# Side-chain changes in a minibinder for a Ruegeria NUDIX domain-containing protein

The target was a NUDIX domain-containing protein from Ruegeria.

Target sequence: MSKTRRAADTTGKLYAQAAALPLRLSNASKVEVLMVTSRDTGRWVPPKGWTNKRKSPWSSAKIEAWEEAGAIGAISKTPLGTYDYNKILNDGTAITCRVTLYPMVVQKLSKKWKEKHERTRCWFSPEQAARRVCEPELGAMISSIDARPDWLRKMLKKYPSV

Starting binder sequence: MSLVERLGLDDEDFLEELLVAMFGWNTIVDDLELDLPIPKTVDEFVEYMSDPENRERFLELYREFQDDDEEEYEHIKKVLKRVGEAQ

Predicted structure:
């Protein structure tokens, strides 16, 4: 999508979202990333949604991981970073969304969740996940997880599986 | 026999519903920094929710915290009702 000069551009506003990067260690002690298909495009994305004033952005991301992917666990309040993408709204308006990405240790993967019948979920290696996403900054953040197994081990120790 | 076992933990679907409810409670208490318990197990959650004041508090907090999810609110309400009926 090319940049447009509509109302969103004239306000200069970036629309805020929060995403979870759901993580686990496999039986082989390798890092895996949970991704879901976007309802709009079918592309692989991390679970994400709009932020609001009533919740912290990491709690919003944690809840979206449950609703979109059935992932229940502990989320870091320190983000990996942000990425931008362009979204076409139902009325045809194009907006720019800035997504803050929070790593999440998955303690439980539910068999029933809100969007089970609207999305596919799949575990990938960080390399596989990075190749499947469209946003370069997102791919870079996902790839960075592969270099940080100590951080993930510390989170898993702090938040054991249930 | 624990309260969870009396509620029929041979029903894997209901155990998952209890886990989701516990996760919702713990998320709210942690995010809002409330001085309330964060149960570590489903047994602890069910024991805590055996008190009707705690069930009522959860429903009030959930409505305030996640106001836009009526389907999940009704689901949690049903789970808490079943916990109460097992008393």

All structures and binding outcomes described here came from computation, and none was measured.

## Phenylalanine 65 to tyrosine

Changing the binder's phenylalanine 65 to tyrosine put the first mutant far ahead of the start in the prediction, making it the incumbent, the design to beat and build on. Both rings lay against target Lys55, but Tyr65 also hydrogen-bonded to it through its own backbone, and binder Asp31 settled against target Ser56. The added hydroxyl had no evident partner, so the size of the gain was not well explained.

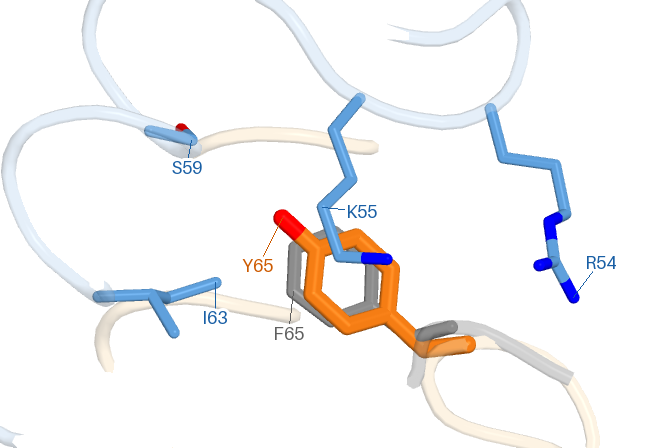
Phenylalanine 65 to tyrosine, with the old side chain in gray, the new one in orange, and target Arg54, Lys55, Ser59 and Ile63 in blue. Here and below, any dashes link polar atoms that lie close in one sampled model; some don't hold up in repeat predictions, and the text doesn't count them.

## Aspartate 67 to proline

With aspartate 67 changed to proline, the mutant came out far ahead in the prediction and became the incumbent. This binder loop residue gave up a salt bridge to target Arg54 and rested against that arginine instead. Proline restricts the backbone, so it may have held the loop in a shape suited to the target.

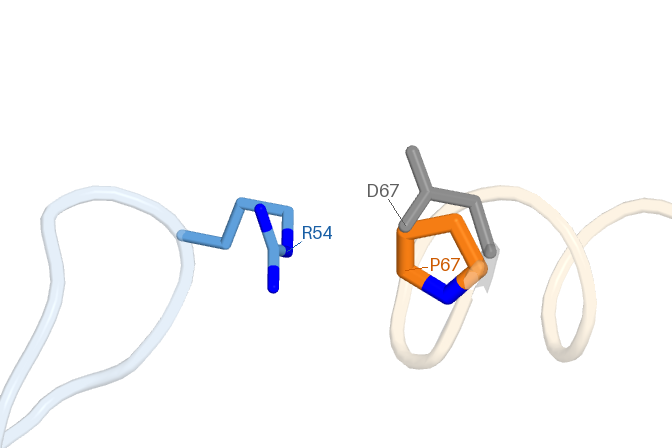
Aspartate 67 to proline, beside target Arg54.

## Phenylalanine 23 to glutamine

The change of phenylalanine 23 to glutamine left the mutant far behind in the prediction. From the binder's second helix, the ring had touched target Lys62, Trp66, Ile72 and Gly73. Glutamine hydrogen-bonded to target Lys62 and Gln107 but no longer reached Trp66 or Gly73, and losses elsewhere included the salt bridge from binder Asp69 to target Lys114. New hydrogen bonds apparently could not replace a large ring covering nonpolar surface, and Phe23 stayed.

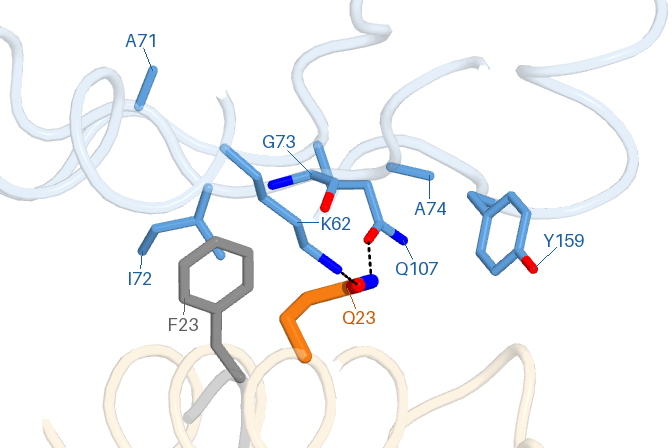
Phenylalanine 23 to glutamine, among target residues including Lys62, Ile72, Gly73 and Gln107.

## Glutamate 12 to phenylalanine, leucine 19 to isoleucine, aspartate 69 to arginine

A mutant combining glutamate 12 to phenylalanine, leucine 19 to isoleucine and aspartate 69 to arginine came out behind in the prediction and was dropped. Binder Phe12 leaned on target Lys111, which the glutamate had only grazed, while Ile19 kept contact with target Lys108 but lost Val162. Binder Arg69 turned a like-charge encounter with target Glu67 into a salt bridge, but did the opposite at target Lys114. Reversing that charge may simply have moved the repulsion, though no single change could be blamed.

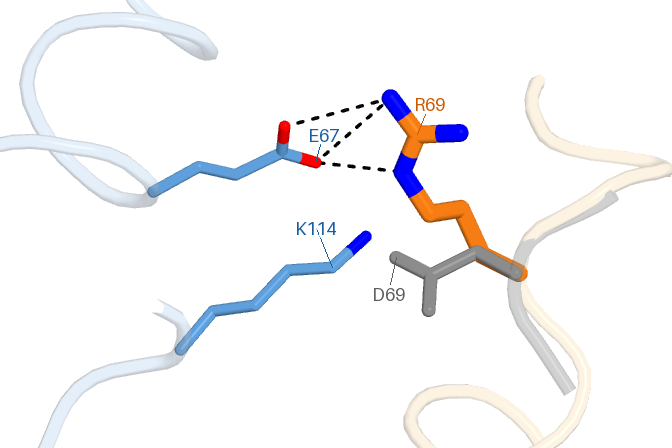
Aspartate 69 to arginine, with target Glu67 and Lys114.

## Leucine 19 to glutamate, glycine 24 to tyrosine, glutamate 72 to glutamine

Together, leucine 19 to glutamate, glycine 24 to tyrosine and glutamate 72 to glutamine came out ahead in the prediction, and all three passed into the incumbent. Binder Glu19 stayed against target Lys108 and added a salt bridge to it. Where glycine had made no lasting contact, binder Tyr24 reached from the second helix onto target Ile63 and Trp66 and hydrogen-bonded to Glu67. Binder Gln72 met target Trp66 more fully than the glutamate had. Both charge pairing and extra buried surface plausibly helped, but their shares could not be separated.

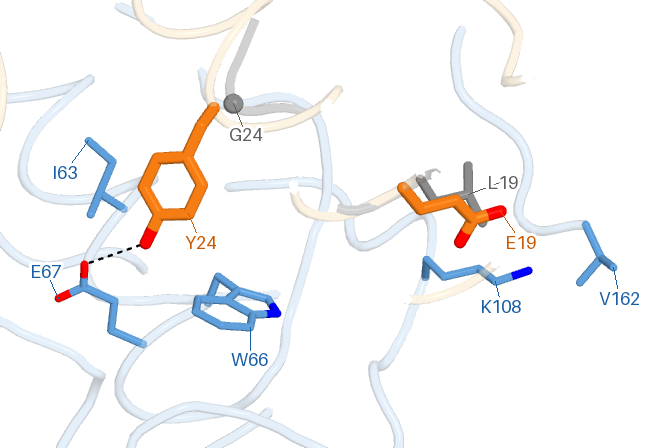
Leucine 19 to glutamate and glycine 24 to tyrosine, with target Ile63, Trp66, Glu67, Lys108 and Val162.

## Glutamate 16 to tyrosine, aspartate 31 to asparagine, aspartate 69 to histidine

The prediction placed the mutant carrying glutamate 16 to tyrosine, aspartate 31 to asparagine and aspartate 69 to histidine far behind, and the incumbent stood. The mutant could not be positioned reliably on the target, so its contacts were unknown. In the incumbent, Glu16 hydrogen-bonded to the backbone of target Lys111 and Lys112, Asp31 to target Ser56 and Ser59, and Asp69 paired with target Lys114. Removing three negative charges opposite a lysine-rich surface may have been too much at once.

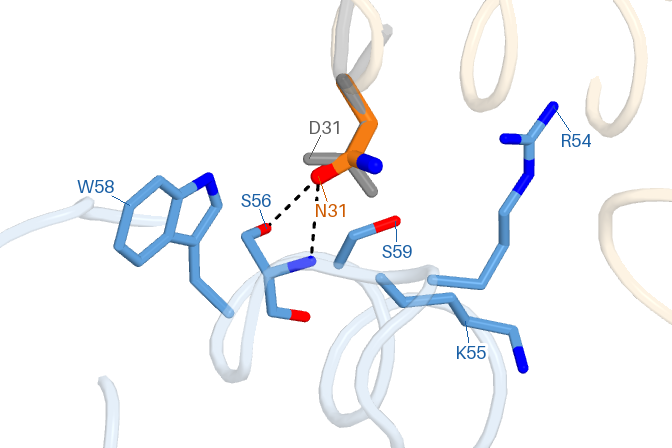
Aspartate 31 to asparagine, near target Arg54, Lys55, Ser56, Trp58 and Ser59.

## Tyrosine 65 to methionine

Changing tyrosine 65 to methionine gave a mutant about level in the prediction, so tyrosine remained. From the binder's fourth helix, methionine still touched target Lys55 but lost the contact with Ile63 and the backbone hydrogen bond to Arg54. An aromatic ring therefore seemed dispensable here in this incumbent.

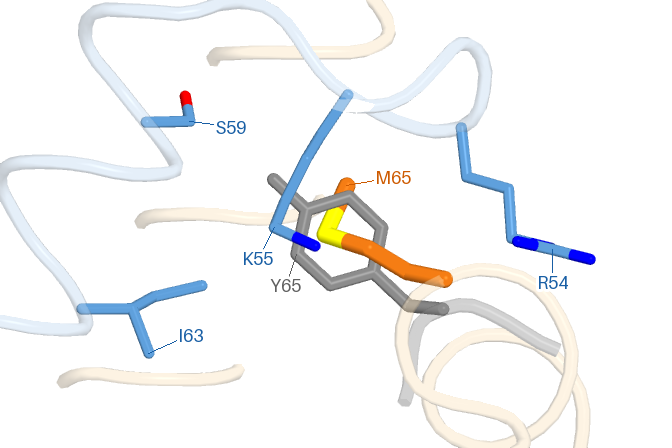
Tyrosine 65 to methionine, alongside target Arg54, Lys55, Ser59 and Ile63.

## Glutamate 16 to aspartate

Shortening the binder's glutamate 16 to aspartate made little difference to the prediction and was not carried forward. Glutamate had lain along target Ser110 and Lys111 and bonded to that loop's backbone, whereas aspartate formed a salt bridge with target Lys108. One interaction may have compensated for the other.

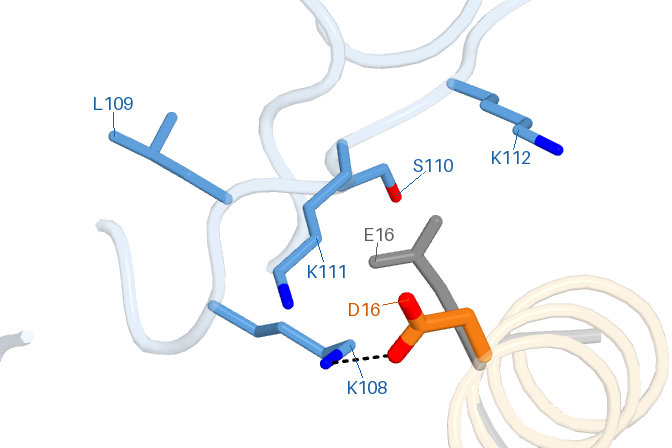
Glutamate 16 to aspartate, with the target stretch from Lys108 to Lys112.

## Glutamate 16 to aspartate, glutamate 19 to aspartate, aspartate 69 to alanine

This mutant joined glutamate 16 to aspartate with glutamate 19 to aspartate and aspartate 69 to alanine, and came out roughly even in the prediction, leaving the incumbent in place. Binder Asp16 and Asp19 both formed salt bridges with target Lys108. Binder Ala69 made no stable contact, shedding both the attraction to target Lys114 and the likely repulsion from Glu67, effects that perhaps cancelled.

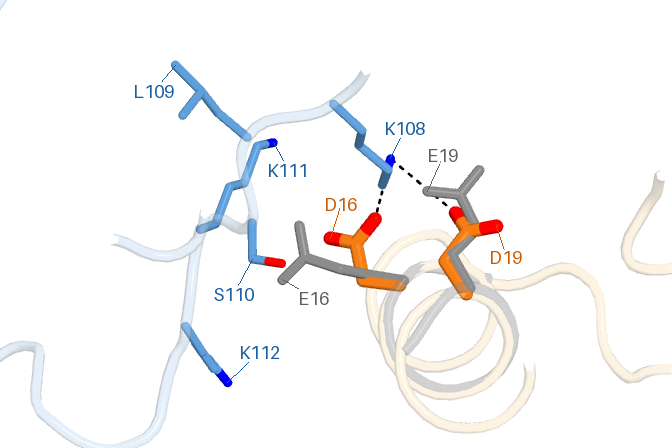
Glutamate 16 to aspartate and glutamate 19 to aspartate, beside target Lys108 through Lys112.

## Aspartate 30 to phenylalanine

When aspartate 30 was changed to phenylalanine, the mutant fell behind in the prediction and was set aside. The aspartate, on the binder's second helix, had only brushed target Lys77, while the ring lay against it. That added contact did not explain the loss, which might have reflected the missing negative charge or a nonpolar ring left partly in water.

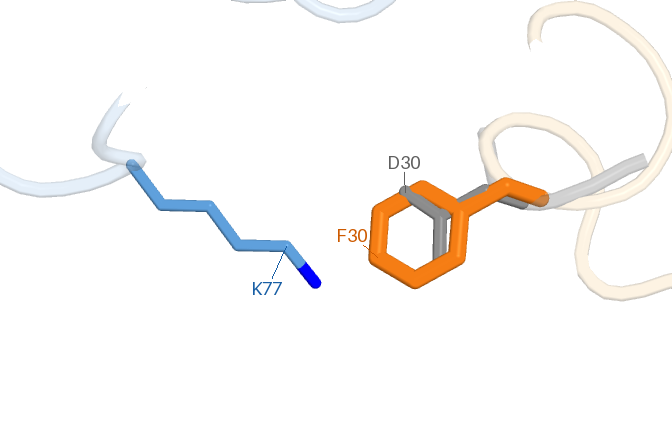
Aspartate 30 to phenylalanine, next to target Lys77.

## Valine 20 to tyrosine, phenylalanine 23 to lysine, aspartate 69 to glutamate

Valine 20 to tyrosine, phenylalanine 23 to lysine and aspartate 69 to glutamate together came out far behind in the prediction, and none was kept. No dependable model of the complex emerged. Binder Val20 and Phe23 had both covered target Trp66, with Phe23 also touching target Lys62, Ile63 and Ile72. A positive charge would probably suit that spot poorly, in keeping with the glutamine result, although the other changes could have contributed.

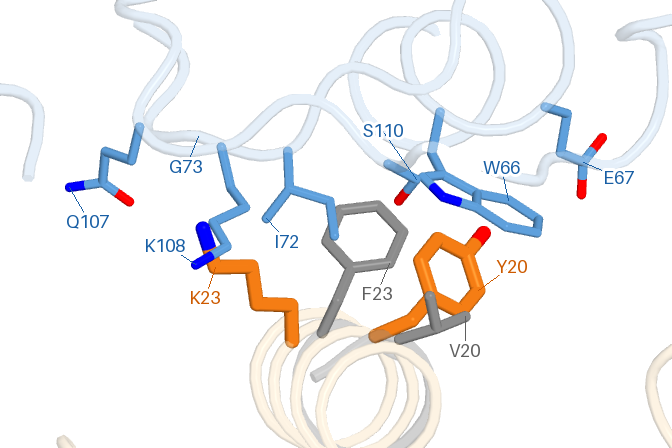
Phenylalanine 23 to lysine and valine 20 to tyrosine, superimposed on the incumbent's pose, with target residues including Trp66, Glu67 and Ile72.

## Tyrosine 65 to phenylalanine

Returning tyrosine 65 to phenylalanine produced a near tie in the prediction, and the incumbent kept its tyrosine. Binder Phe65 still sat against target Lys55 and Ile63, and its backbone hydrogen bond went to Lys55 instead of Arg54. Tyrosine's large early advantage thus did not reappear, suggesting that its value depended on the rest of the binder.

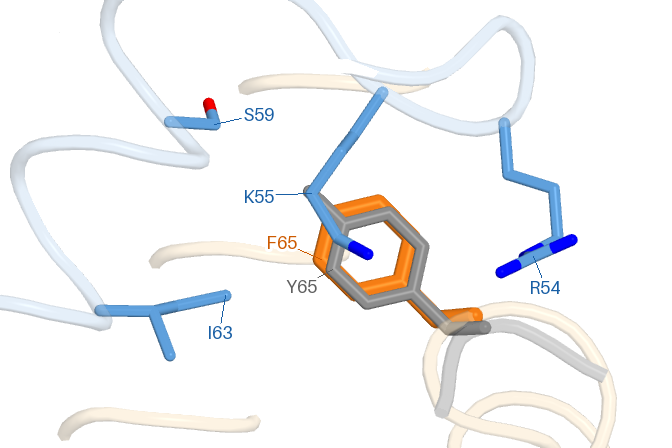
Tyrosine 65 to phenylalanine, with target Arg54, Lys55, Ser59 and Ile63.

## Glutamine 72 to methionine

The glutamine 72 to methionine mutant came out neither clearly ahead nor behind in the prediction and was not adopted. Both side chains reached from the binder's fifth helix to target Trp66, so that contact did not appear to need an amide.

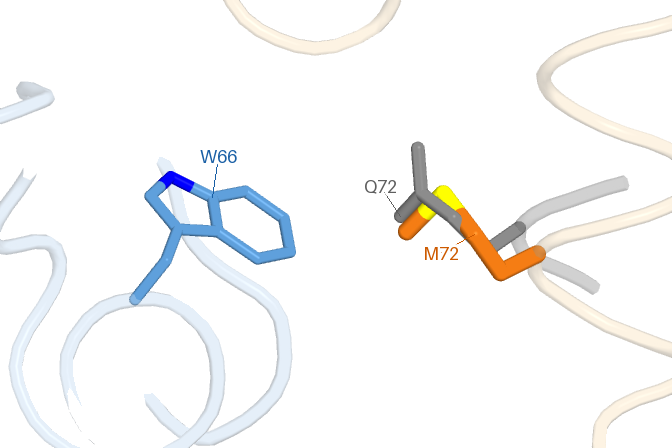
Glutamine 72 to methionine, beside target Trp66.

## Glutamine 72 to valine

Changing the binder's glutamine 72 to valine hardly moved the prediction, and glutamine stayed. The shorter valine only skimmed target Trp66 and Lys114, which suggested that close contact from this position contributed little.

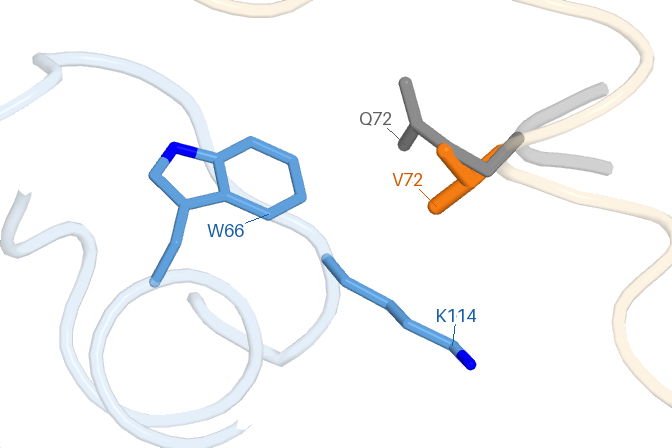
Glutamine 72 to valine, with target Trp66 and Lys114.

## Aspartate 13 to glutamine

With the binder's aspartate 13 changed to glutamine, the mutant ran about level in the prediction and did not displace the incumbent. A salt bridge to target Lys112 dwindled to a glancing contact. Salt bridges exposed to water often add little, which may have been the case here.

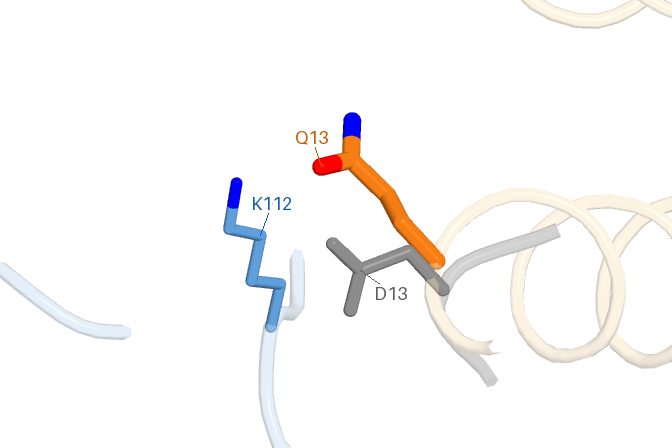
Aspartate 13 to glutamine, near target Lys112.

## The final incumbent

The best design carried leucine 19 to glutamate, glycine 24 to tyrosine, phenylalanine 65 to tyrosine, aspartate 67 to proline and glutamate 72 to glutamine. It came out far ahead of the start in the prediction, with a confidently modelled interface.

Final binder sequence: MSLVERLGLDDEDFLEELEVAMFYWNTIVDDLELDLPIPKTVDEFVEYMSDPENRERFLELYREYQPDDEEQYEHIKKVLKRVGEAQ

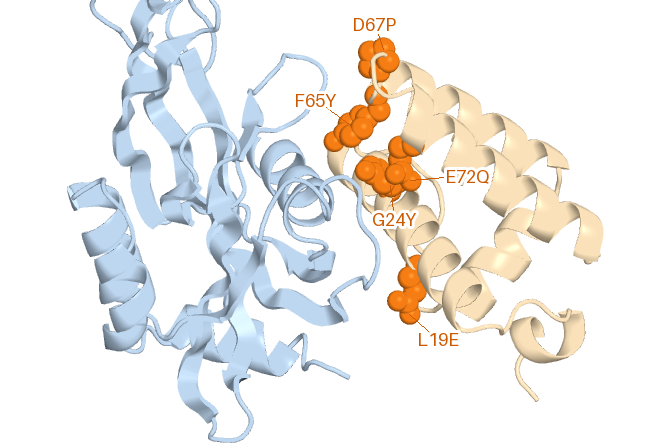
The whole final complex, with the target in pale blue, the binder in pale orange and the side chains that differ from the start as orange spheres.

## What this target wanted from a binder

The predictions favored nonpolar cover over target Ile63, Trp66 and Ile72, supplied by binder Val20, Phe23 and Tyr24. The evidence was clearest for Phe23, since Tyr24 arrived with other changes. They also favored proline at binder position 67, against target Arg54. At binder position 65, tyrosine, phenylalanine or methionine served about equally against target Lys55 in the final design.

Around this center, the favored designs kept acidic side chains at binder positions 16 and 19, facing target Lys108 to Lys112, and at 31, facing target Ser56 and Ser59, though none of those charges was tested alone. Binder positions 13 and 72 were tolerant, and 69 accepted alanine alongside other changes.

The predictions disfavored a polar or charged replacement for binder Phe23, phenylalanine in place of Asp30, and losing the acids at 16, 31 and 69 together.